Mutating a minibinder against the acetyltransferase YpeA

The starting design is a 75-residue minibinder that lies along the N-terminal strand of its target, the acetyltransferase YpeA from Pseudoalteromonas.

Target sequence: MAITITTGTFKDITAVSKHIPELLTTIDNQALDSRLNNKKALILVAYLEDTLVGFKIGYEQSTTQFYSWLGGVHFKYRRRGIAKKLLIQQEQWAAEQGYTHIHVKSMNQFPQMLTMLITNGYHIAGYVDKQSTMLSKIKFLKQLAK

Starting binder: RVYRARLRDGLRVEVRGDRLTLRQGDRTDVIRGVRKSRNVLAFAKGDIRAVFDARERQLVLRYKGRKVIVLWEPA

Structure prediction before any mutation:
């Protein structure tokens, strides 16, 4: 079986997010458009043949800094390396566009994401206190290859 | 091993040995690769560019102004 990664749309994100329970709220086009606010952005989607199985979205924070905002994999299609593949492709695109760094935020409630980031060369660059350690944000940073 | 995939827009991709075959509608392109390393083949024909990495089981294809990444699971 082959997984295909290509650029996607807001509609793709909305459709696949219904199968990603870690995204605690429904993601709709208005929320996506408002967050991007006309910034340069990348939407990646993953397909297994005709089945939409994952997404990753990020946007420009500055001419050198790219922000990896959201991503997820359909719960039935996990443990196939899809999240890592999406992350790698996002990084490669960001480097091709001239960004020098990519930023990601995660939380303690997502240990598999934390592990993936660390094992793929991200460094912890900050911690934002919230109501609890489970809700606090962990800031990650990676310098992209030239 | 033969690496086959069908993309959602009907493009069919095959990597067999050092050949890349792209089929879409009535169009068929057969492209012989240039070996870049033990595991890496590069393909070029007209506006088609691709790189296949056998270790990663990955094809990066640039075709009709878009980039598509195809990833195969282990045999």
């Amino acid at each position: 079986m082959a997984i295909t990664i290509t650029t996607g749309t807001f509609k793709d994100i909305t459709a696949v997010s219904k199968h990603i329970p870690e995204l605690l709220t429904t993601i709709d086009n208005q929320a996506l458009d408002s967050r991007l606010n006309n910034k340069k952005a990348l939407i990646l989607v993953a397909y297994l043949e005709d089945t939409l199985v994952g997404f990753k979205i990020g946007y420009e924070q500055s001419t050198t800094q790219f922000y990896s905002w959201l991503g997820g994999v359909h719960f039935k299609y996990r443990r196939r390396g899809i999240a890592k593949k999406l992350l790698i492709q996002q990084e490669q695109w960001a480097a091709e566009q001239g960004y020098t760094h990519i930023h990601v935020k995660s939380m303690n409630q997502f240990p598999q994401m934390l592990t993936m980031l660390i094992t793929n060369g991200y460094h912890i660059a900050g911690y934002v206190d919230k109501q609890s350690t489970m809700l606090s944000k962990i800031k990650f940073l990676k310098q992209l290859a030239k | 091993r033969v690496y086959r995939a069908r993309l959602r827009d009907g493009l069919r991709v095959e990597v067999r040995g050092d050949r890349l075959t792209l089929r879409q509608g009535d169009r068929t392109d057969v492209i012989r690769g240039v070996r870049k390393s033990r595991n890496v083949l590069a393909f070029a024909k007209g506006d088609i560019r691709a790189v296949f990495d056998a270790r990663e089981r990955q094809l990066v294809l640039r075709y009709k102004g878009r980039k598509v990444i195809v990833l195969w699971e282990p045999a």

The binder's ninth strand and the loop after it form a ladder of backbone hydrogen bonds, joining binder K67, I69, L71 and E73 to target T6, I5, I3 and M1. Salt bridges flank the ladder, from binder K67 to target E96 and from binder E73 to target R80. Nearby, the binder's first strand reaches target Y47 and D50. All structures and changes in binding here are computed predictions, untested by experiment.

1. What does K67S do to the starting design? It ranks far lower. The binder's lysine forms a salt bridge with target E96, which a short, neutral serine cannot replace. That loss may matter, but the mutant cannot be placed reliably on the target, so its contacts are unknown.

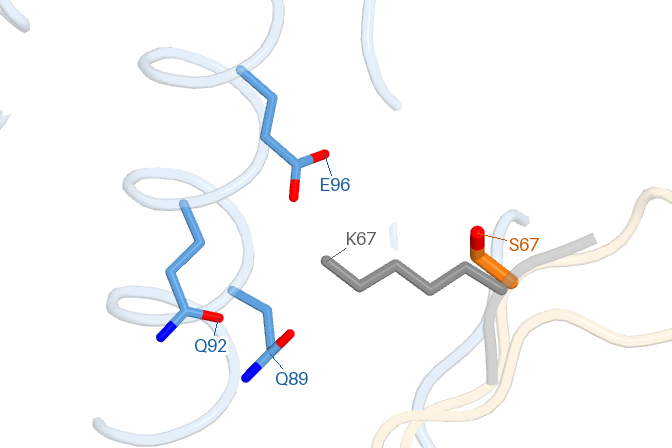
K67S beside target Q89, Q92 and E96, with the old side chain in gray, the new one in orange and target residues in blue. Throughout, dashed lines are the polar contacts of just the one model drawn; a bond that most other predictions lack is treated as absent in the text.

2. How does D9P+V15I fare? This design ranks higher and becomes the current lead. Neither binder position, 9 in a loop or 15 in the second strand, keeps steady contact with the target before or after, and binder R62 loses its salt bridge to target E96. The contacts do not explain the gain.

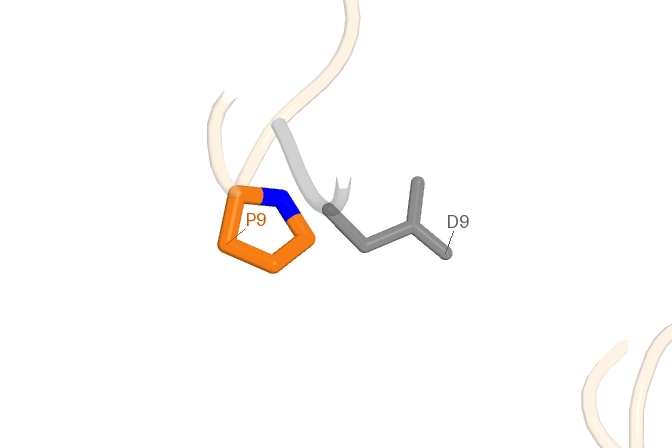
D9P, with no target residue close enough to draw.

3. What happens with K67Y+W72V, both in the ninth strand? The pair ranks far below the current lead, and the binder sits differently. Position 67 leaves target T6 and E96 for Q109, M134 and L135, while position 72 trades target A2 for a backbone hydrogen bond to R35. Either mutation could be unsettling the original strand pairing.

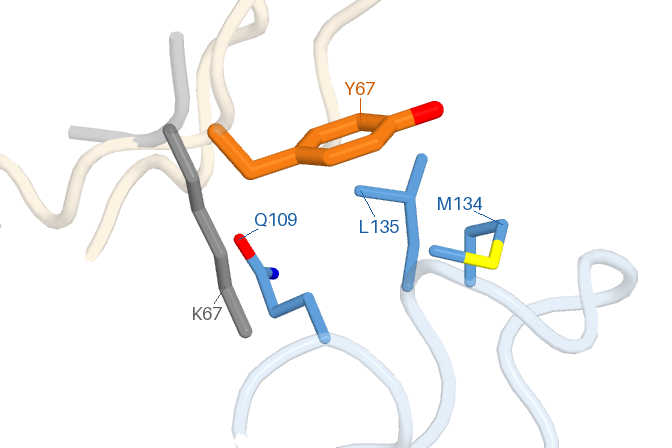
K67Y near target Q109, M134 and L135, with the old binder laid onto the new pose.

4. And I69W+V70T, in the middle of that strand? The design ranks much lower, with no dependable binding arrangement. In the current lead, binder I69 pairs with the backbone of target I5 and rests against I5 and Q89, while binder V70 only grazes the target. Tryptophan may be too bulky here, though this design cannot separate the two mutations.

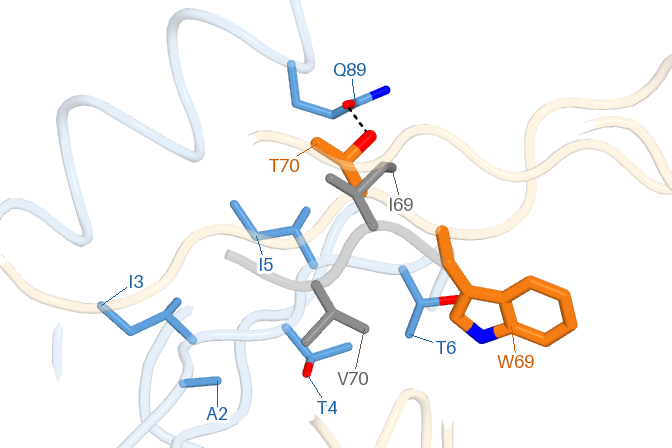
I69W+V70T alongside target A2 through T6 and Q89.

5. Where does L71F land? It ranks higher and is carried forward. Phenylalanine keeps the leucine's backbone bond to target I3 and its contact with K85, and also nestles against target I3 and I5. The larger ring probably covers this hydrophobic patch more fully.

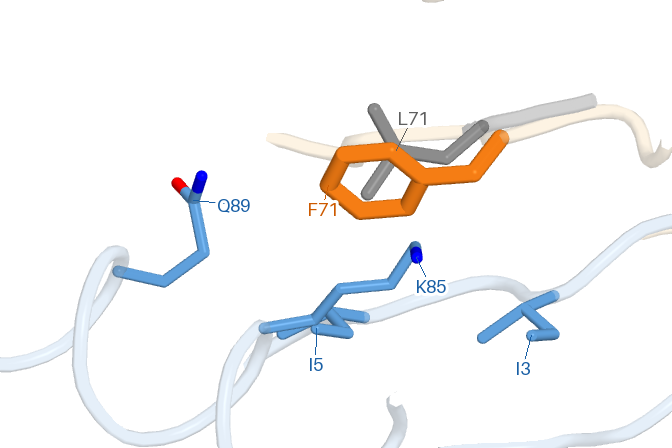
L71F among target I3, I5, K85 and Q89.

6. What comes of K67E+W72V? It ranks far lower, and no trustworthy pose emerges. Glutamate puts a negative charge where the binder's lysine pairs with the negative target E96, and valine shrinks the side chain that lies against target A2. Repulsion is plausible, but W72V may share the responsibility.

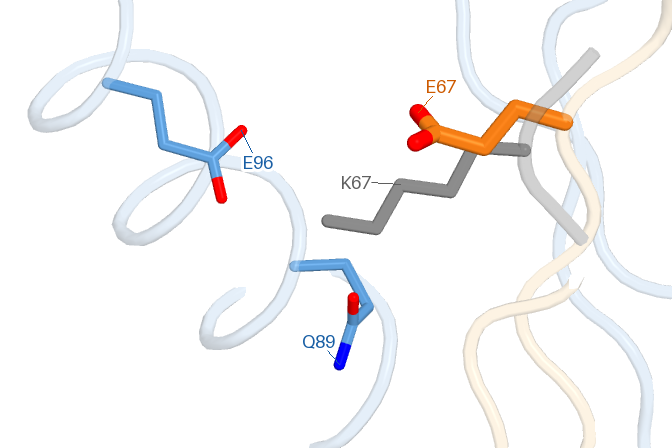
K67E with target Q89 and E96.

7. Does V68Y change the ranking? Yes, it ranks higher and takes over as the current lead. The valine in the binder's ninth strand only brushes target T4, I5 and T6, whereas tyrosine settles against T6. Binder I69 also picks up contact with target I5. The longer side chain seems to reach surface that valine leaves uncovered.

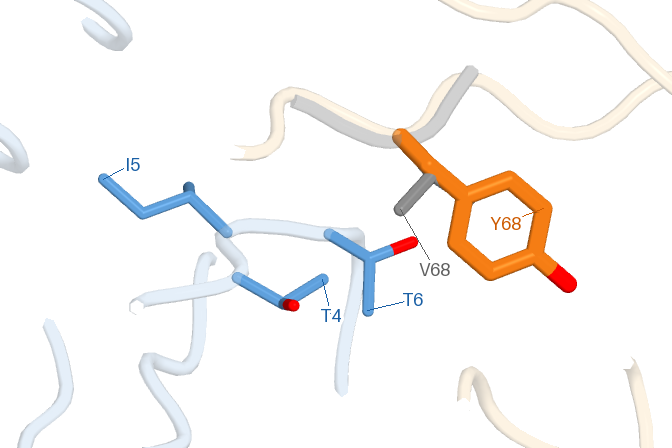
V68Y next to target T4, I5 and T6.

8. What about A42V, in the binder's sixth strand? It ranks about the same and is not kept. Neither alanine nor valine touches the target consistently, and an added contact between binder R6 and target D50 brings no evident benefit.

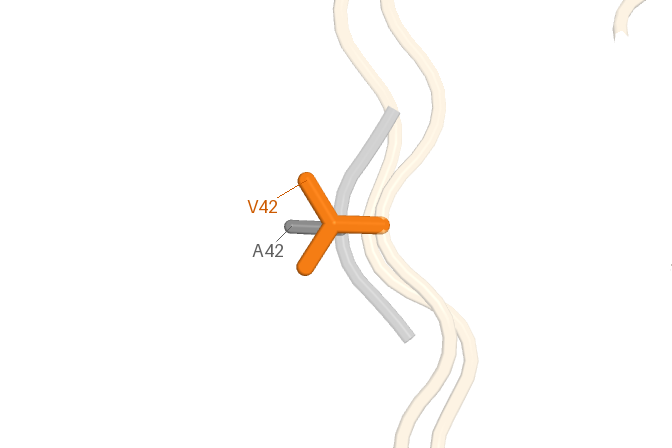
A42V, with no target residue near enough to show.

9. How do the loop mutations N39D+E56K do? Together they rank higher, and both join the current lead. Neither position has a lasting target contact before or after. Elsewhere, binder R6 gains a backbone hydrogen bond to target E49 and leans on E49 and D50, while binder R8 loses a hydrogen bond to target D50 and binder I69 loses its packing against target I5. The effect appears indirect, and neither mutation can be credited alone.

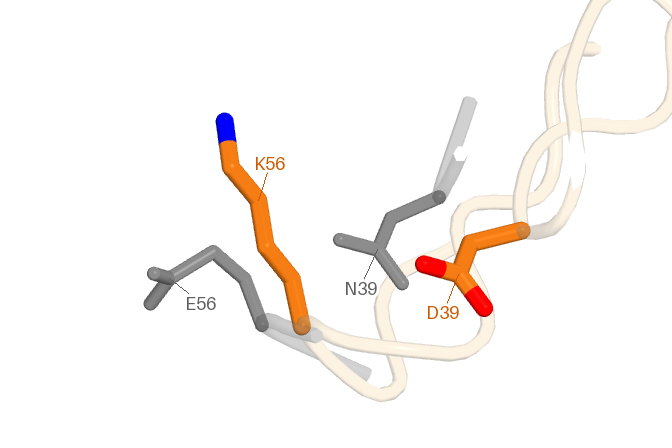
N39D+E56K, with no target residue within drawing range.

10. What is the effect of F71I? The design ranks lower. Isoleucine retains the backbone bond to target I3 and the contact with K85, but loses the ring's contact with target I5. Binder I69 now touches I5, while binder R6 lets go of target E49 and binder P9 of target Y47. As with leucine, a smaller aliphatic side chain seems to fill the site less well.

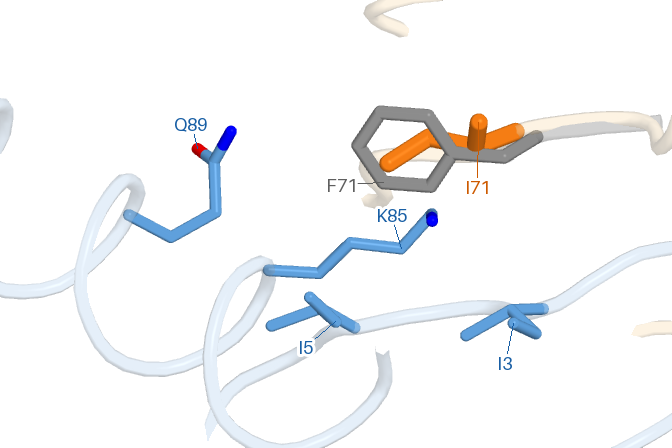
F71I among target I3, I5, K85 and Q89.

11. How does R66G compare? It ranks roughly level with the current lead, which stays. Glycine gives up the ninth-strand arginine's hydrogen bonds to target T6 and the backbone of T7, and binder L7 and F71 slip off target T4 and I5. The arginine's bonds may be worth little because water can satisfy the same groups.

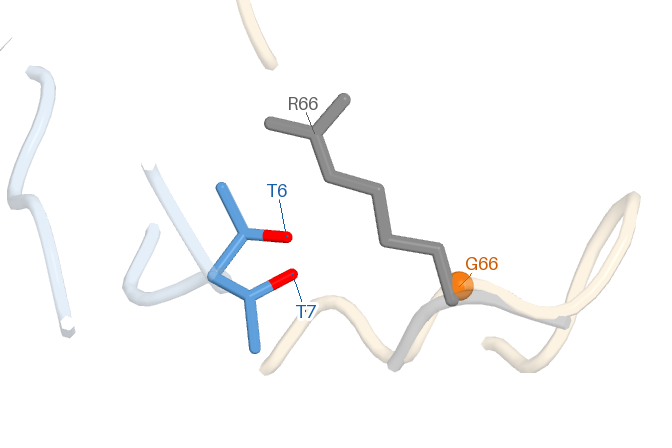
R66G beside target T6 and T7.

12. Where does P9N+E73Y, a change to two loops, rank? Lower than the current lead. Binder P9 by now rests on target Y47 and D50, contacts that asparagine loses. Tyrosine at 73 keeps the backbone bond to target M1, touches M1 and I3, and hydrogen-bonds to the backbone of R80, but the salt bridge to R80 is gone. So is the one from binder K67 to target E96. Gains such as a salt bridge from binder R8 to target D12 apparently fall short of compensating.

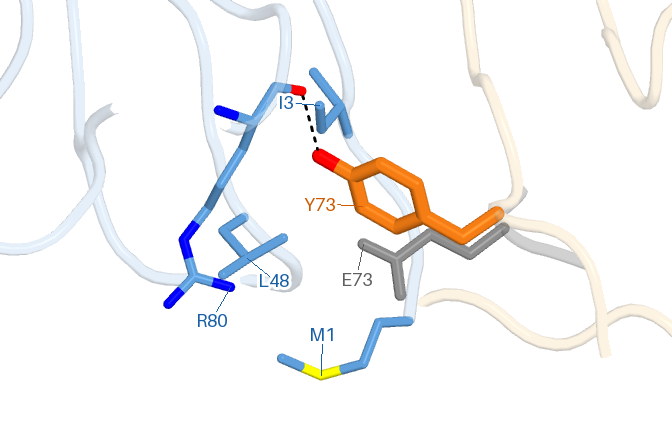
E73Y with target M1, I3, L48 and R80.

13. What does W72N bring? This design ranks lower. The binder's tryptophan lies against target A2, whereas asparagine hardly reaches M1 or A2. Binder L7 gains a hydrogen bond to target T4, but binder R6 and R66 lose theirs to target E49 and T6. A broad ring likely covers the small alanine better than a short polar group does.

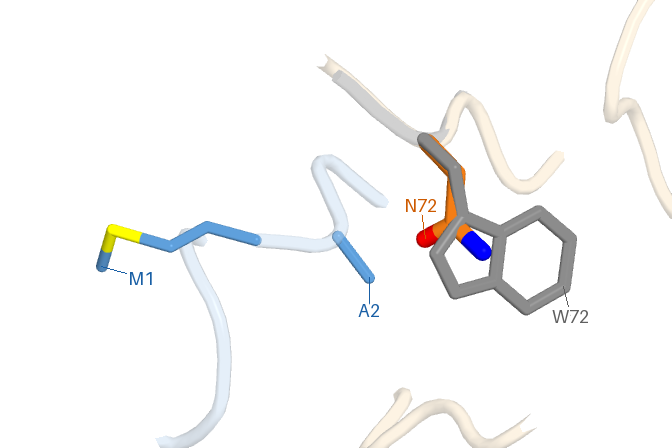
W72N near target M1 and A2.

14. What if the mutations are V70T+F71I? The ranking is essentially unchanged, so the current lead stands. Isoleucine again misses target I5, but threonine hydrogen-bonds to target T4, which valine only skims. Since F71I alone ranks lower, V70T appears to offset it. That also points to I69W as the likelier problem in design 4.

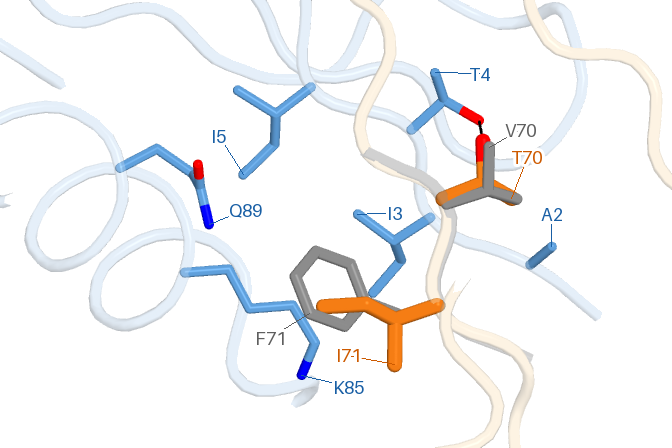
V70T+F71I alongside target A2 through I5, K85 and Q89.

15. How does R6K+R66L turn out? It ranks below the current lead. Lysine keeps the positive charge yet scarcely meets target E49 and D50, losing the arginine's hydrogen bond, packing and salt bridge. Leucine at 66 drops the hydrogen bonds to target T6 and T7. Because R66G is tolerated, R6K is the likelier cause, although leucine could carry its own cost.

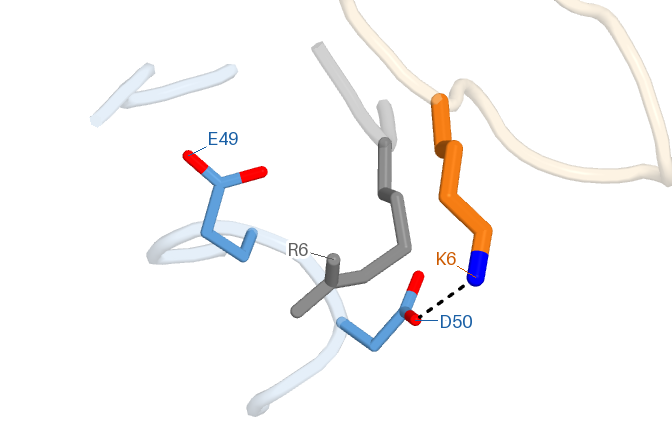
R6K beside target E49 and D50.

16. And what of R6N+P9V? The pair ranks lower. Asparagine, short and neutral, makes only glancing contact with target E49 and D50, and valine loses the proline's hold on target Y47 and D50. Binder R66 also loses its hydrogen bond to target T6. Both mutations withdraw contacts from the same patch, so either may contribute.

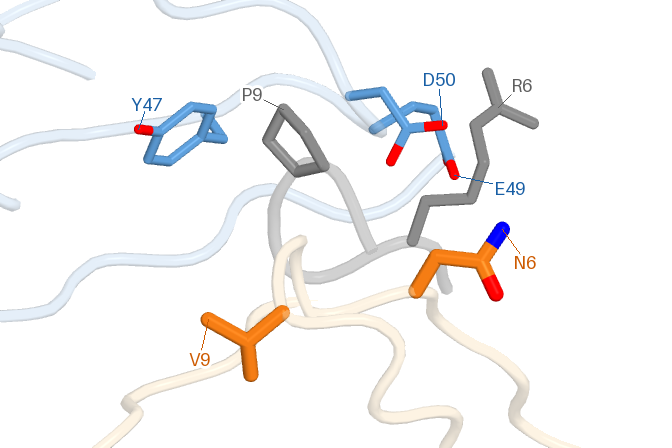
R6N+P9V with target Y47, E49 and D50.

The best design overall is design 9, which carries D9P+V15I+N39D+E56K+V68Y+L71F. It ranks far higher than the start, and its interface is predicted with confidence.

Final binder: RVYRARLRPGLRVEIRGDRLTLRQGDRTDVIRGVRKSRDVLAFAKGDIRAVFDARKRQLVLRYKGRKYIVFWEPA

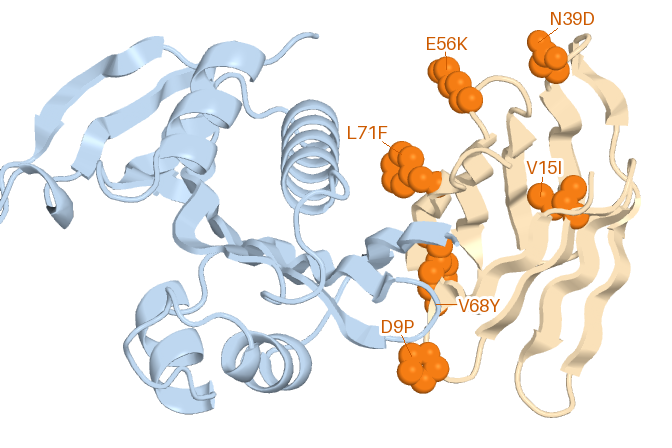
The whole final complex, with the target in pale blue, the binder in pale orange and side chains that differ from the start as orange spheres.

The predictions favor a binder that pairs its backbone with the target's N-terminal strand and covers that strand with aromatic side chains: binder Y68 over target T4 and T6, F71 against target I5 and K85, and W72 on target A2. Between them, they favor keeping isoleucine at binder 69, while threonine at 70 can add a hydrogen bond to target T4. Around the strand, the best design matches charges, with binder K67 facing target E96, E73 facing target R80 and R6 facing target D50, and it sets binder P9 against target Y47. The evidence for R6, P9 and E73 comes only from paired mutations.

Binder positions 42 and 66 look tolerant, and some gains arise away from the interface without a clear explanation. The predictions argue against removing the positive charge at 67, putting smaller side chains at 71 or 72 without compensation, and probably against crowding 69 or shortening the arginine at 6.